User: The site on this helix-turn-helix transcriptional regulator from Pseudomonadota is mostly helical, with nonpolar side chains lying among charged ones. How can a nanobody cover the greasy patches while accommodating those charges?

Target: MSPTPLRDQFTKRLKEARLAMGISQRELGRRIGLSEDVVSSRVTRYEQGTSEPDFATAGKMAAELGVPLAYLLADSDVLANVILAAARMPHAEQRRLATELKERAKRSSGAEQAECDSD

Starting nanobody: QVQLQESGGGLVQPGGSLRLSCAASGFTLSDSVMSWVRQAPGEGREWVSFIIVALDFTYYADSVKGRFTIARDNVKNTLYLLMDSLKSDDTAVYYCAKLAIAAPVPGGYYWGQGTQVTVSS

Predicted starting complex, target first:
Amino acid sequence: MSPTPLRDQFTKRLKEARLAMGISQRELGRRIGLSEDVVSSRVTRYEQGTSEPDFATAGKMAAELGVPLAYLLADSDVLANVILAAARMPHAEQRRLATELKERAKRSSGAEQAECDSD
Amino acid sequence: QVQLQESGGGLVQPGGSLRLSCAASGFTLSDSVMSWVRQAPGEGREWVSFIIVALDFTYYADSVKGRFTIARDNVKNTLYLLMDSLKSDDTAVYYCAKLAIAAPVPGGYYWGQGTQVTVSS
Repeated sequence: MSPTPLRDQFTKRLKEARLAMGISQRELGRRIGLSEDVVSSRVTRYEQGTSEPDFATAGKMAAELGVPLAYLLADSDVLANVILAAARMPHAEQRRLATELKERAKRSSGAEQAECDSD
Repeated sequence: QVQLQESGGGLVQPGGSLRLSCAASGFTLSDSVMSWVRQAPGEGREWVSFIIVALDFTYYADSVKGRFTIARDNVKNTLYLLMDSLKSDDTAVYYCAKLAIAAPVPGGYYWGQGTQVTVSS
């Protein structure tokens, strides 16, 4: 079976983040502690989707690239951007954002019901 | 090269209005997460508003909700902050910021130089 949509998102965002950092696949592998004889081939396979990192390895790559692991795994670019933006806010702002998103979800459900009732 | 240039700040009386502009170059606003962030003297940065342009999702801090509106003009590649009912507490330098993916930029954002807003009677 071809890579899943989730794997496609992960590999795309991994490569994008590495290129934005300006480092090679070999350099990323070195930074996360891969041995010298596998550093570039291992990261290459992760970016191509022919091998999946375990959570520990994916977490190390995310940390080195300055992004949350959830950013790499998000199932859409829009959701990935929400995650990335929120992760870079102070925790007080994250709490305010979480509250707003819950309220917006309630208003959308209520607005749909109210819109139907009023029509 | 990502560049952000704010303008439209100035001195205004309480209850007044201002429109801030952020002219963007080196990227397309429609694909971006854009923020307005303010910093008063001796204080930390406060995220006043942001927009995820592709979703048309807007966020406002409680301190400005109902008074400030974030907007954009994709043709001019310009972000706006419409500020109404200004209070002295809104006095700050206002920055336009673009979310960076993993660029080596402090805090994970590209920043403009800022524009001063002063609200005083």

Advisor: It begins with CDR2 against target V78, M89, L97 and L101, and CDR3 around target A17, L84, A85 and R88. Numbering is sequential along each chain, not by an antibody scheme. All structures and binding effects here are computed, not measured. Each mutant is compared with the reference, the best design so far.

User: What's the verdict on P104D?

Advisor: Favourable: predicted binding improves. In CDR3, proline only grazes target A20. Aspartate brushes both A20 and M21, and binder I101 gains packing against A20. No salt bridge appears, so releasing proline's backbone constraint may help the loop settle. P104D joins the reference.

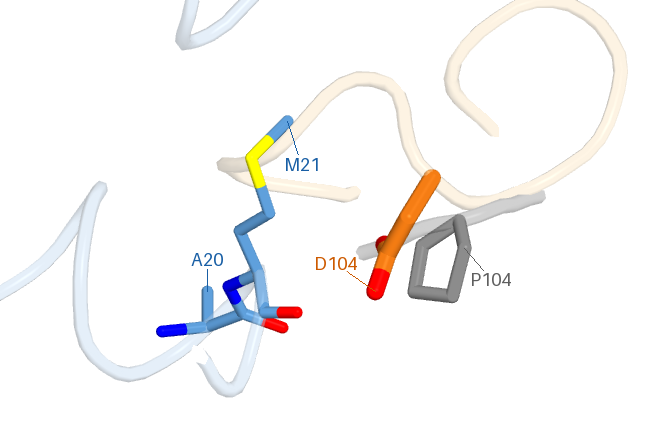
P104D beside target A20 and M21, with the old side chain gray, the new one orange and target residues blue. In every panel, a dashed line is a polar contact in that particular model; the discussion ignores those that don't recur across predictions.

User: Can the Y59E mutant out-bind the reference?

Advisor: No, it's predicted to fall far short. This CDR2 tyrosine hydrogen-bonds to target E93 and rests against R96 and L97. Glutamate yields no reliable binding pose, plausibly because it removes the ring and brings a negative charge toward E93.

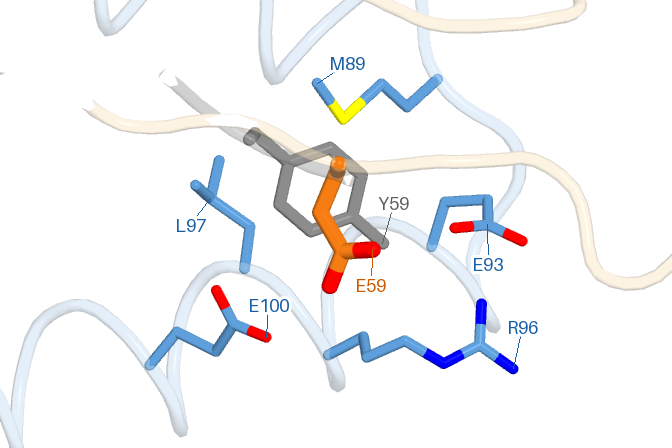
Y59E with target M89, E93, R96, L97 and E100.

User: How would Y109L change the interaction?

Advisor: It would weaken it greatly, by prediction. The CDR3 tyrosine lies against target R88, and with leucine the complex becomes uncertain. A branched side chain probably can't replace a flat ring against arginine.

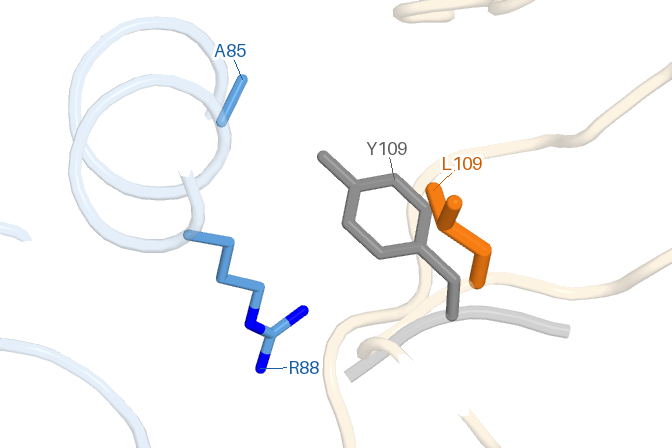
Y109L with target A85 and R88.

User: Is G108W neutral for binding?

Advisor: No, it's predicted to be very detrimental. This CDR3 glycine's backbone hydrogen-bonds to target R88. The mutant can't be placed with confidence, perhaps because tryptophan crowds the arginine or distorts the loop.

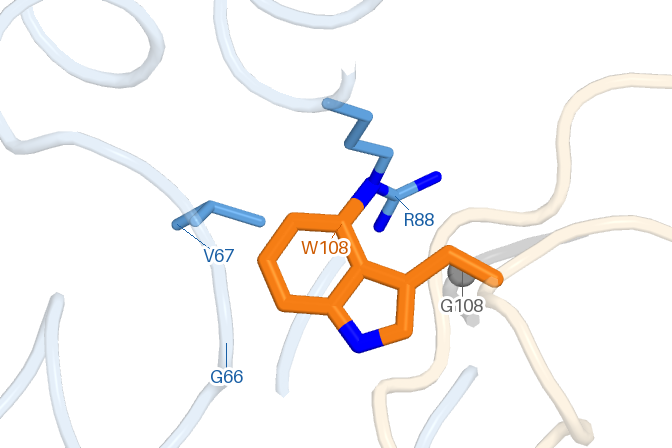
G108W with target G66, V67 and R88.

User: Does Y59K hold onto the target as well as before?

Advisor: No, its modelled hold is far weaker, with no dependable pose. Lysine could in principle pair with target E93, but gives up the ring against R96 and L97. Since both charges fail, tyrosine's shape and packing seem to matter more than charge.

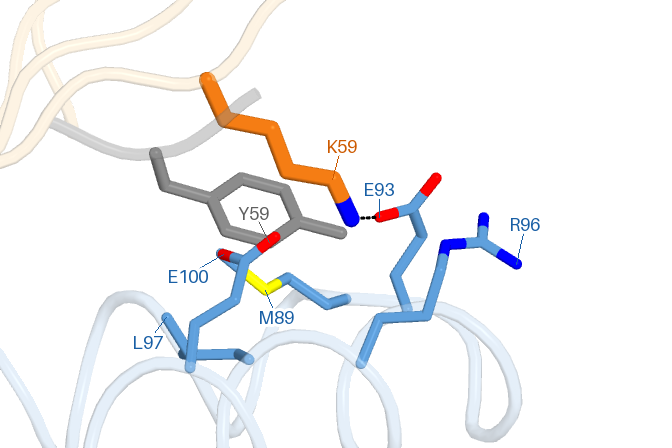
Y59K with target M89, E93, R96, L97 and E100.

User: What's the verdict on I101G?

Advisor: Unfavourable, with much weaker predicted binding. This CDR3 isoleucine contacts target A17, A20 and Y71 while its backbone bonds to R88. Glycine leaves the pose unresolved, likely through lost nonpolar packing and a floppier loop.

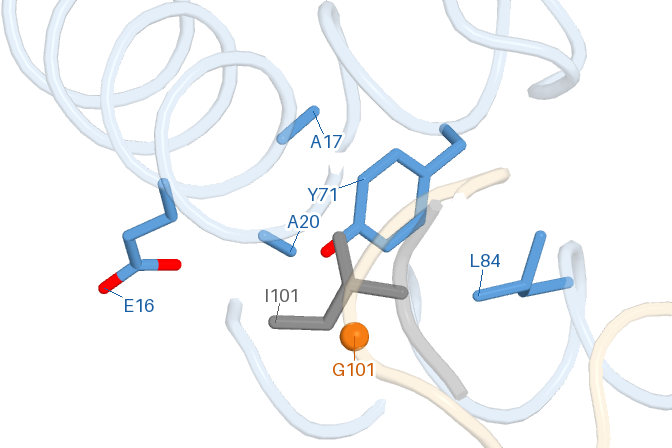
I101G laid onto the earlier design's pose, with target E16, A17, A20, Y71 and L84.

User: Can A103G out-bind the reference?

Advisor: Yes, it's predicted to. This CDR3 position loses its packing against target G66 but keeps a backbone-to-backbone hydrogen bond with L65. The contacts don't explain the gain, though glycine may let that bond form with less strain. The reference becomes P104D+A103G.

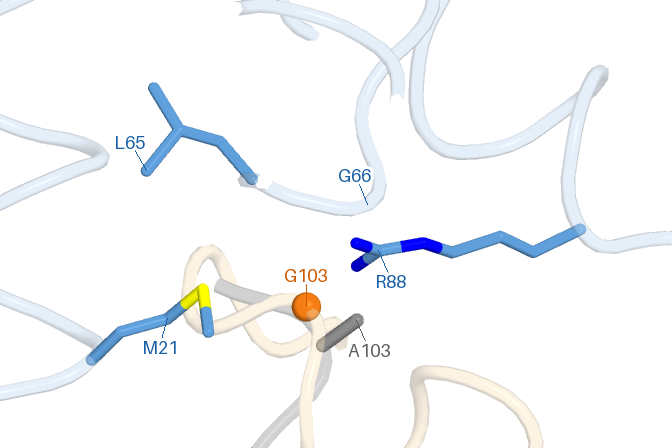
A103G with target M21, L65, G66 and R88.

User: How would D104A change the interaction?

Advisor: It's expected to weaken it. Aspartate now rests against target M21, whereas alanine makes no lasting contact. New packing of binder W47 on target E93 and binder F57 on target V82 doesn't compensate. This suggests aspartate offers more than just the absence of proline.

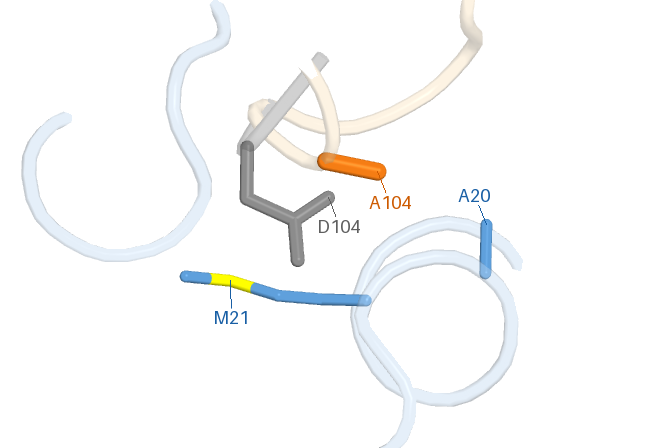
D104A with target A20 and M21.

User: Is A102V a neutral change?

Advisor: No, computed binding drops sharply. This CDR3 alanine nestles against target A20 and M21, and valine gives no trustworthy pose. The space probably suits a methyl group but not a branched side chain.

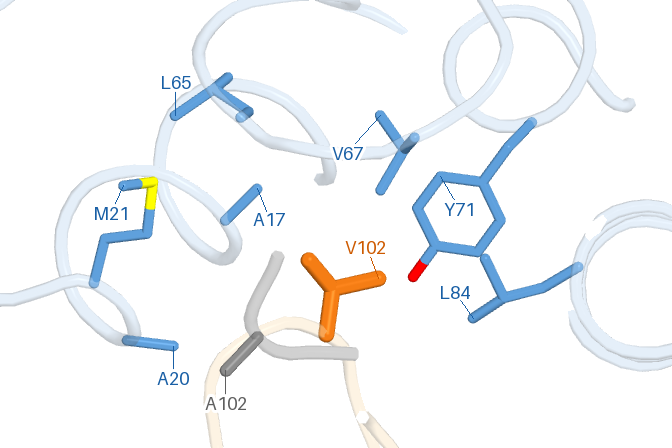
A102V with target A17, A20, M21, L65, V67, Y71 and L84.

User: Does Y109F hold on as well as the reference?

Advisor: No, it's predicted to hold less well. Removing the hydroxyl loses a hydrogen bond to the backbone of target A85, and the ring now only skims R88. Binder V33, F57 and Y59 gain contacts with target A85, E100 and E93, respectively, without recovering the loss. The hydroxyl may anchor the ring against the arginine.

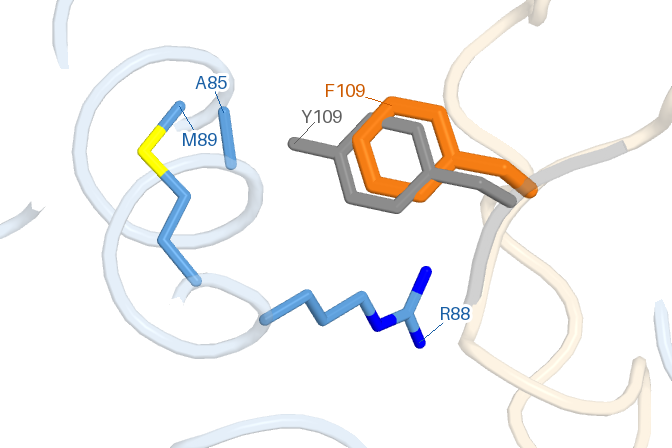
Y109F with target A85, R88 and M89.

User: What's the verdict on F50M?

Advisor: Neutral. Predicted binding is about unchanged. In CDR2, phenylalanine touches target M89 and L97, while methionine keeps only L97. Binder T58 also loses its backbone hydrogen bond to target R104. The contacts don't show why these losses cost so little. The reference keeps F50.

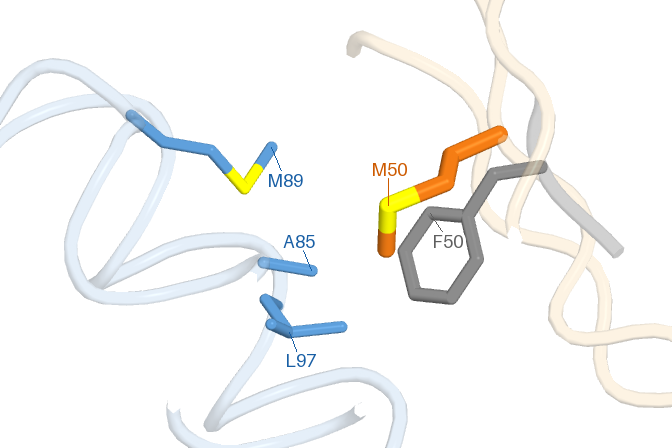
F50M with target A85, M89 and L97.

User: Can G108W out-bind the reference now that it carries A103G?

Advisor: No, the prediction again falls far short. Glycine's backbone bond to target R88 gives way to an uncertain complex. Extra flexibility elsewhere in CDR3 apparently makes no room for tryptophan.

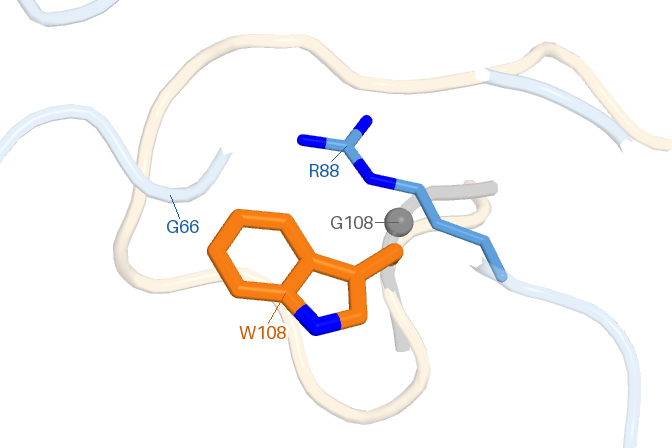
G108W with target G66 and R88.

User: How would L99M change the interaction?

Advisor: It would weaken it greatly in the model. This CDR3 leucine sits on target L84 and A85. Methionine keeps both and reaches N81, but binder Y109 loses its hydrogen bond to target A85. The longer chain may disturb its neighbours' fit.

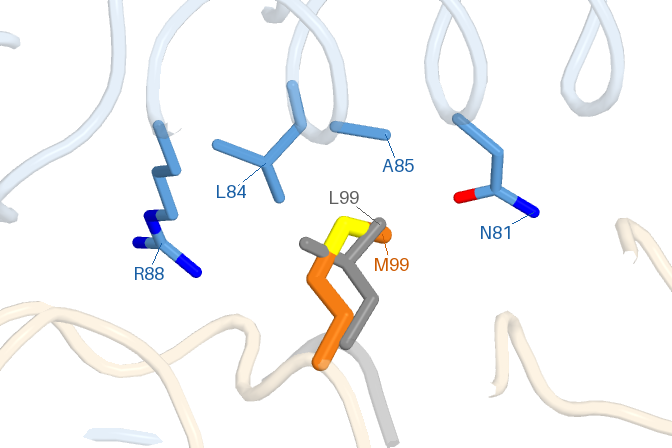
L99M with target N81, L84, A85 and R88.

User: Is A100G a neutral substitution?

Advisor: No, it's predicted to be detrimental. This CDR3 position keeps its backbone hydrogen bond to target R88, so contacts don't explain the decline. Alanine may help hold the loop in shape.

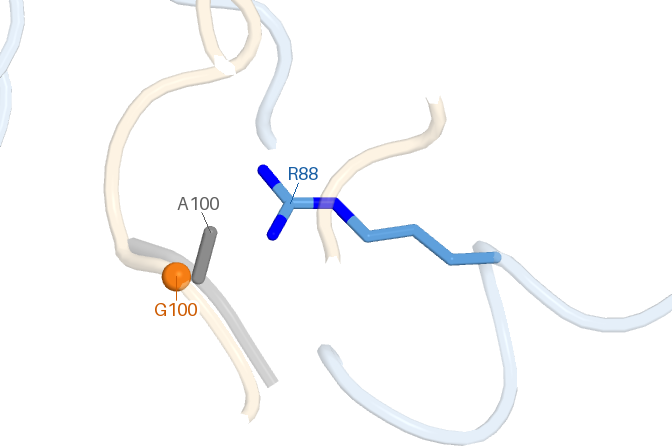
A100G with target R88.

User: Does G103K hold on as well as before?

Advisor: No, its expected hold is weaker. Lysine keeps the backbone bond to target L65, adds packing against M21, L65 and G66, and hydrogen-bonds to E64's backbone. Nearby, binder A102 trades target A20 for A17 and a backbone bond to R88, while binder D104 loses target M21. The added contacts may come at the price of a less favourable loop shape.

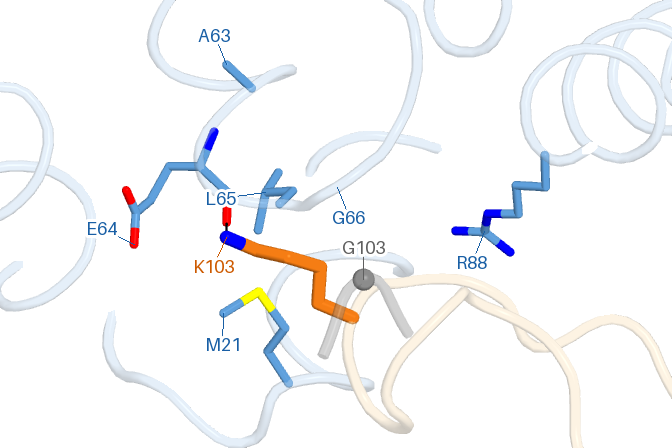
G103K with target M21, A63, E64, L65, G66 and R88.

User: What's the verdict on F57R?

Advisor: Unfavourable, with far weaker computed binding. This CDR2 phenylalanine leans on target L101 and R104. Arginine produces no convincing pose, probably through lost ring packing and possibly repulsion from R104.

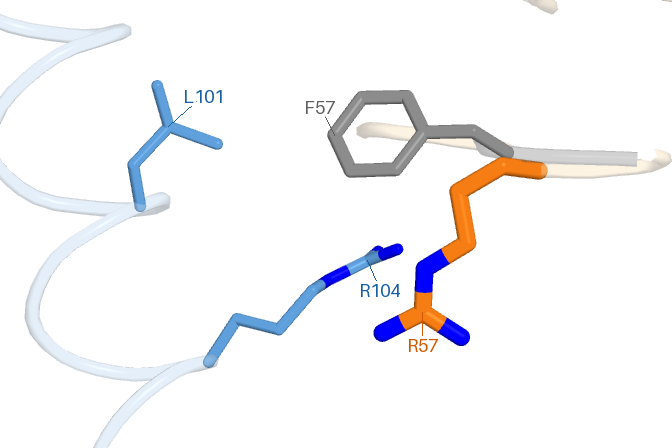
F57R laid onto the earlier design's pose, with target L101 and R104.

User: Can F57A out-bind the reference?

Advisor: No, it's predicted to fall far short, also without a settled pose. Alanine adds no charge, so losing the ring against target L101 and R104 seems enough to explain both results.

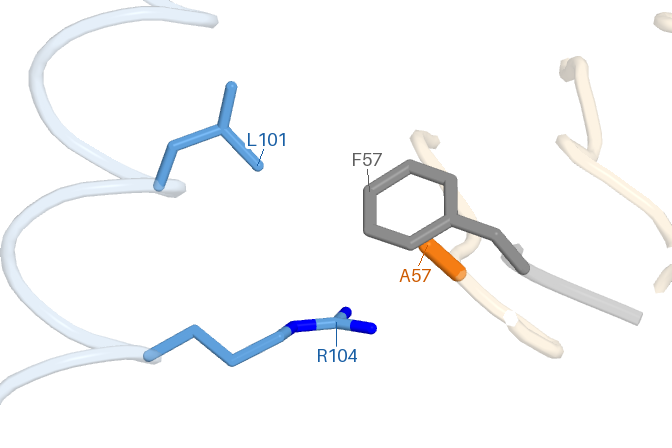
F57A with target L101 and R104.

User: How would L55H change the interaction?

Advisor: It's predicted to strengthen it. Histidine keeps leucine's contact with target V78, while its CDR2 neighbours repack. Binder I52 gains target V78, and binder F57 leaves target R104 and gains V78 and V82. The benefit may come from this closer coverage of a nonpolar patch. L55H joins the reference.

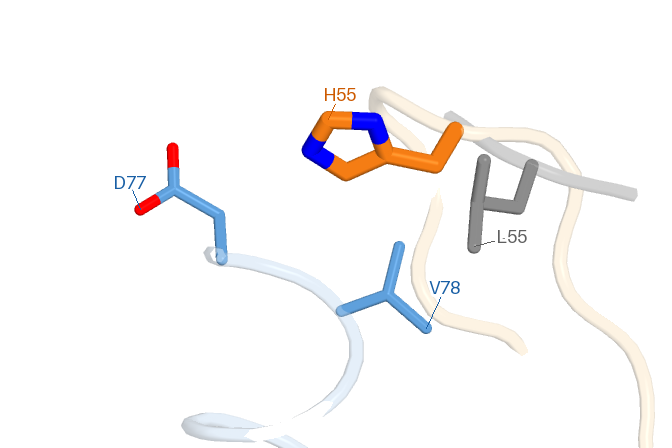
L55H with target D77 and V78.

User: Which design comes out best overall?

Advisor: L55H+A103G+P104D, which has a confidently modelled interface and far better predicted binding than the start.

Final nanobody: QVQLQESGGGLVQPGGSLRLSCAASGFTLSDSVMSWVRQAPGEGREWVSFIIVAHDFTYYADSVKGRFTIARDNVKNTLYLLMDSLKSDDTAVYYCAKLAIAGDVPGGYYWGQGTQVTVSS

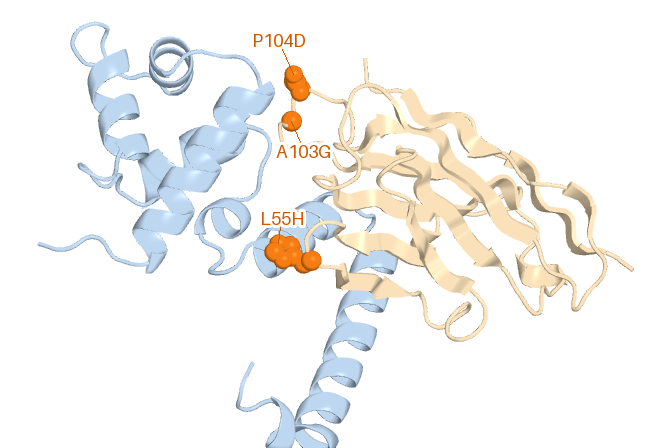
The final complex, with the target pale blue, the binder pale orange and the substitutions L55H, A103G and P104D as orange spheres.

User: What does this target want from a binder?

Advisor: The predictions favour a CDR3 that surrounds target R88 with backbone hydrogen bonds from binder A100, I101 and G108. Binder Y109 adds a ring against that arginine and a hydroxyl for target A85. Along this loop, they favour leucine at 99 and isoleucine at 101 for nonpolar packing, alanine at 100 and 102, glycine at 103 and 108, and aspartate at 104.

In CDR2, they favour histidine at 55 and phenylalanine at 57 over target V78, with tyrosine at 59 against target L97. Binder position 50 accepts either phenylalanine or methionine.

They disfavour replacing the binder's rings at 57, 59 and 109, adding bulk at 102, 103 or 108, and trimming 100 or 101 to glycine. Extra contacts alone don't ensure better predicted binding, so judge each substitution by what happens to its neighbours too.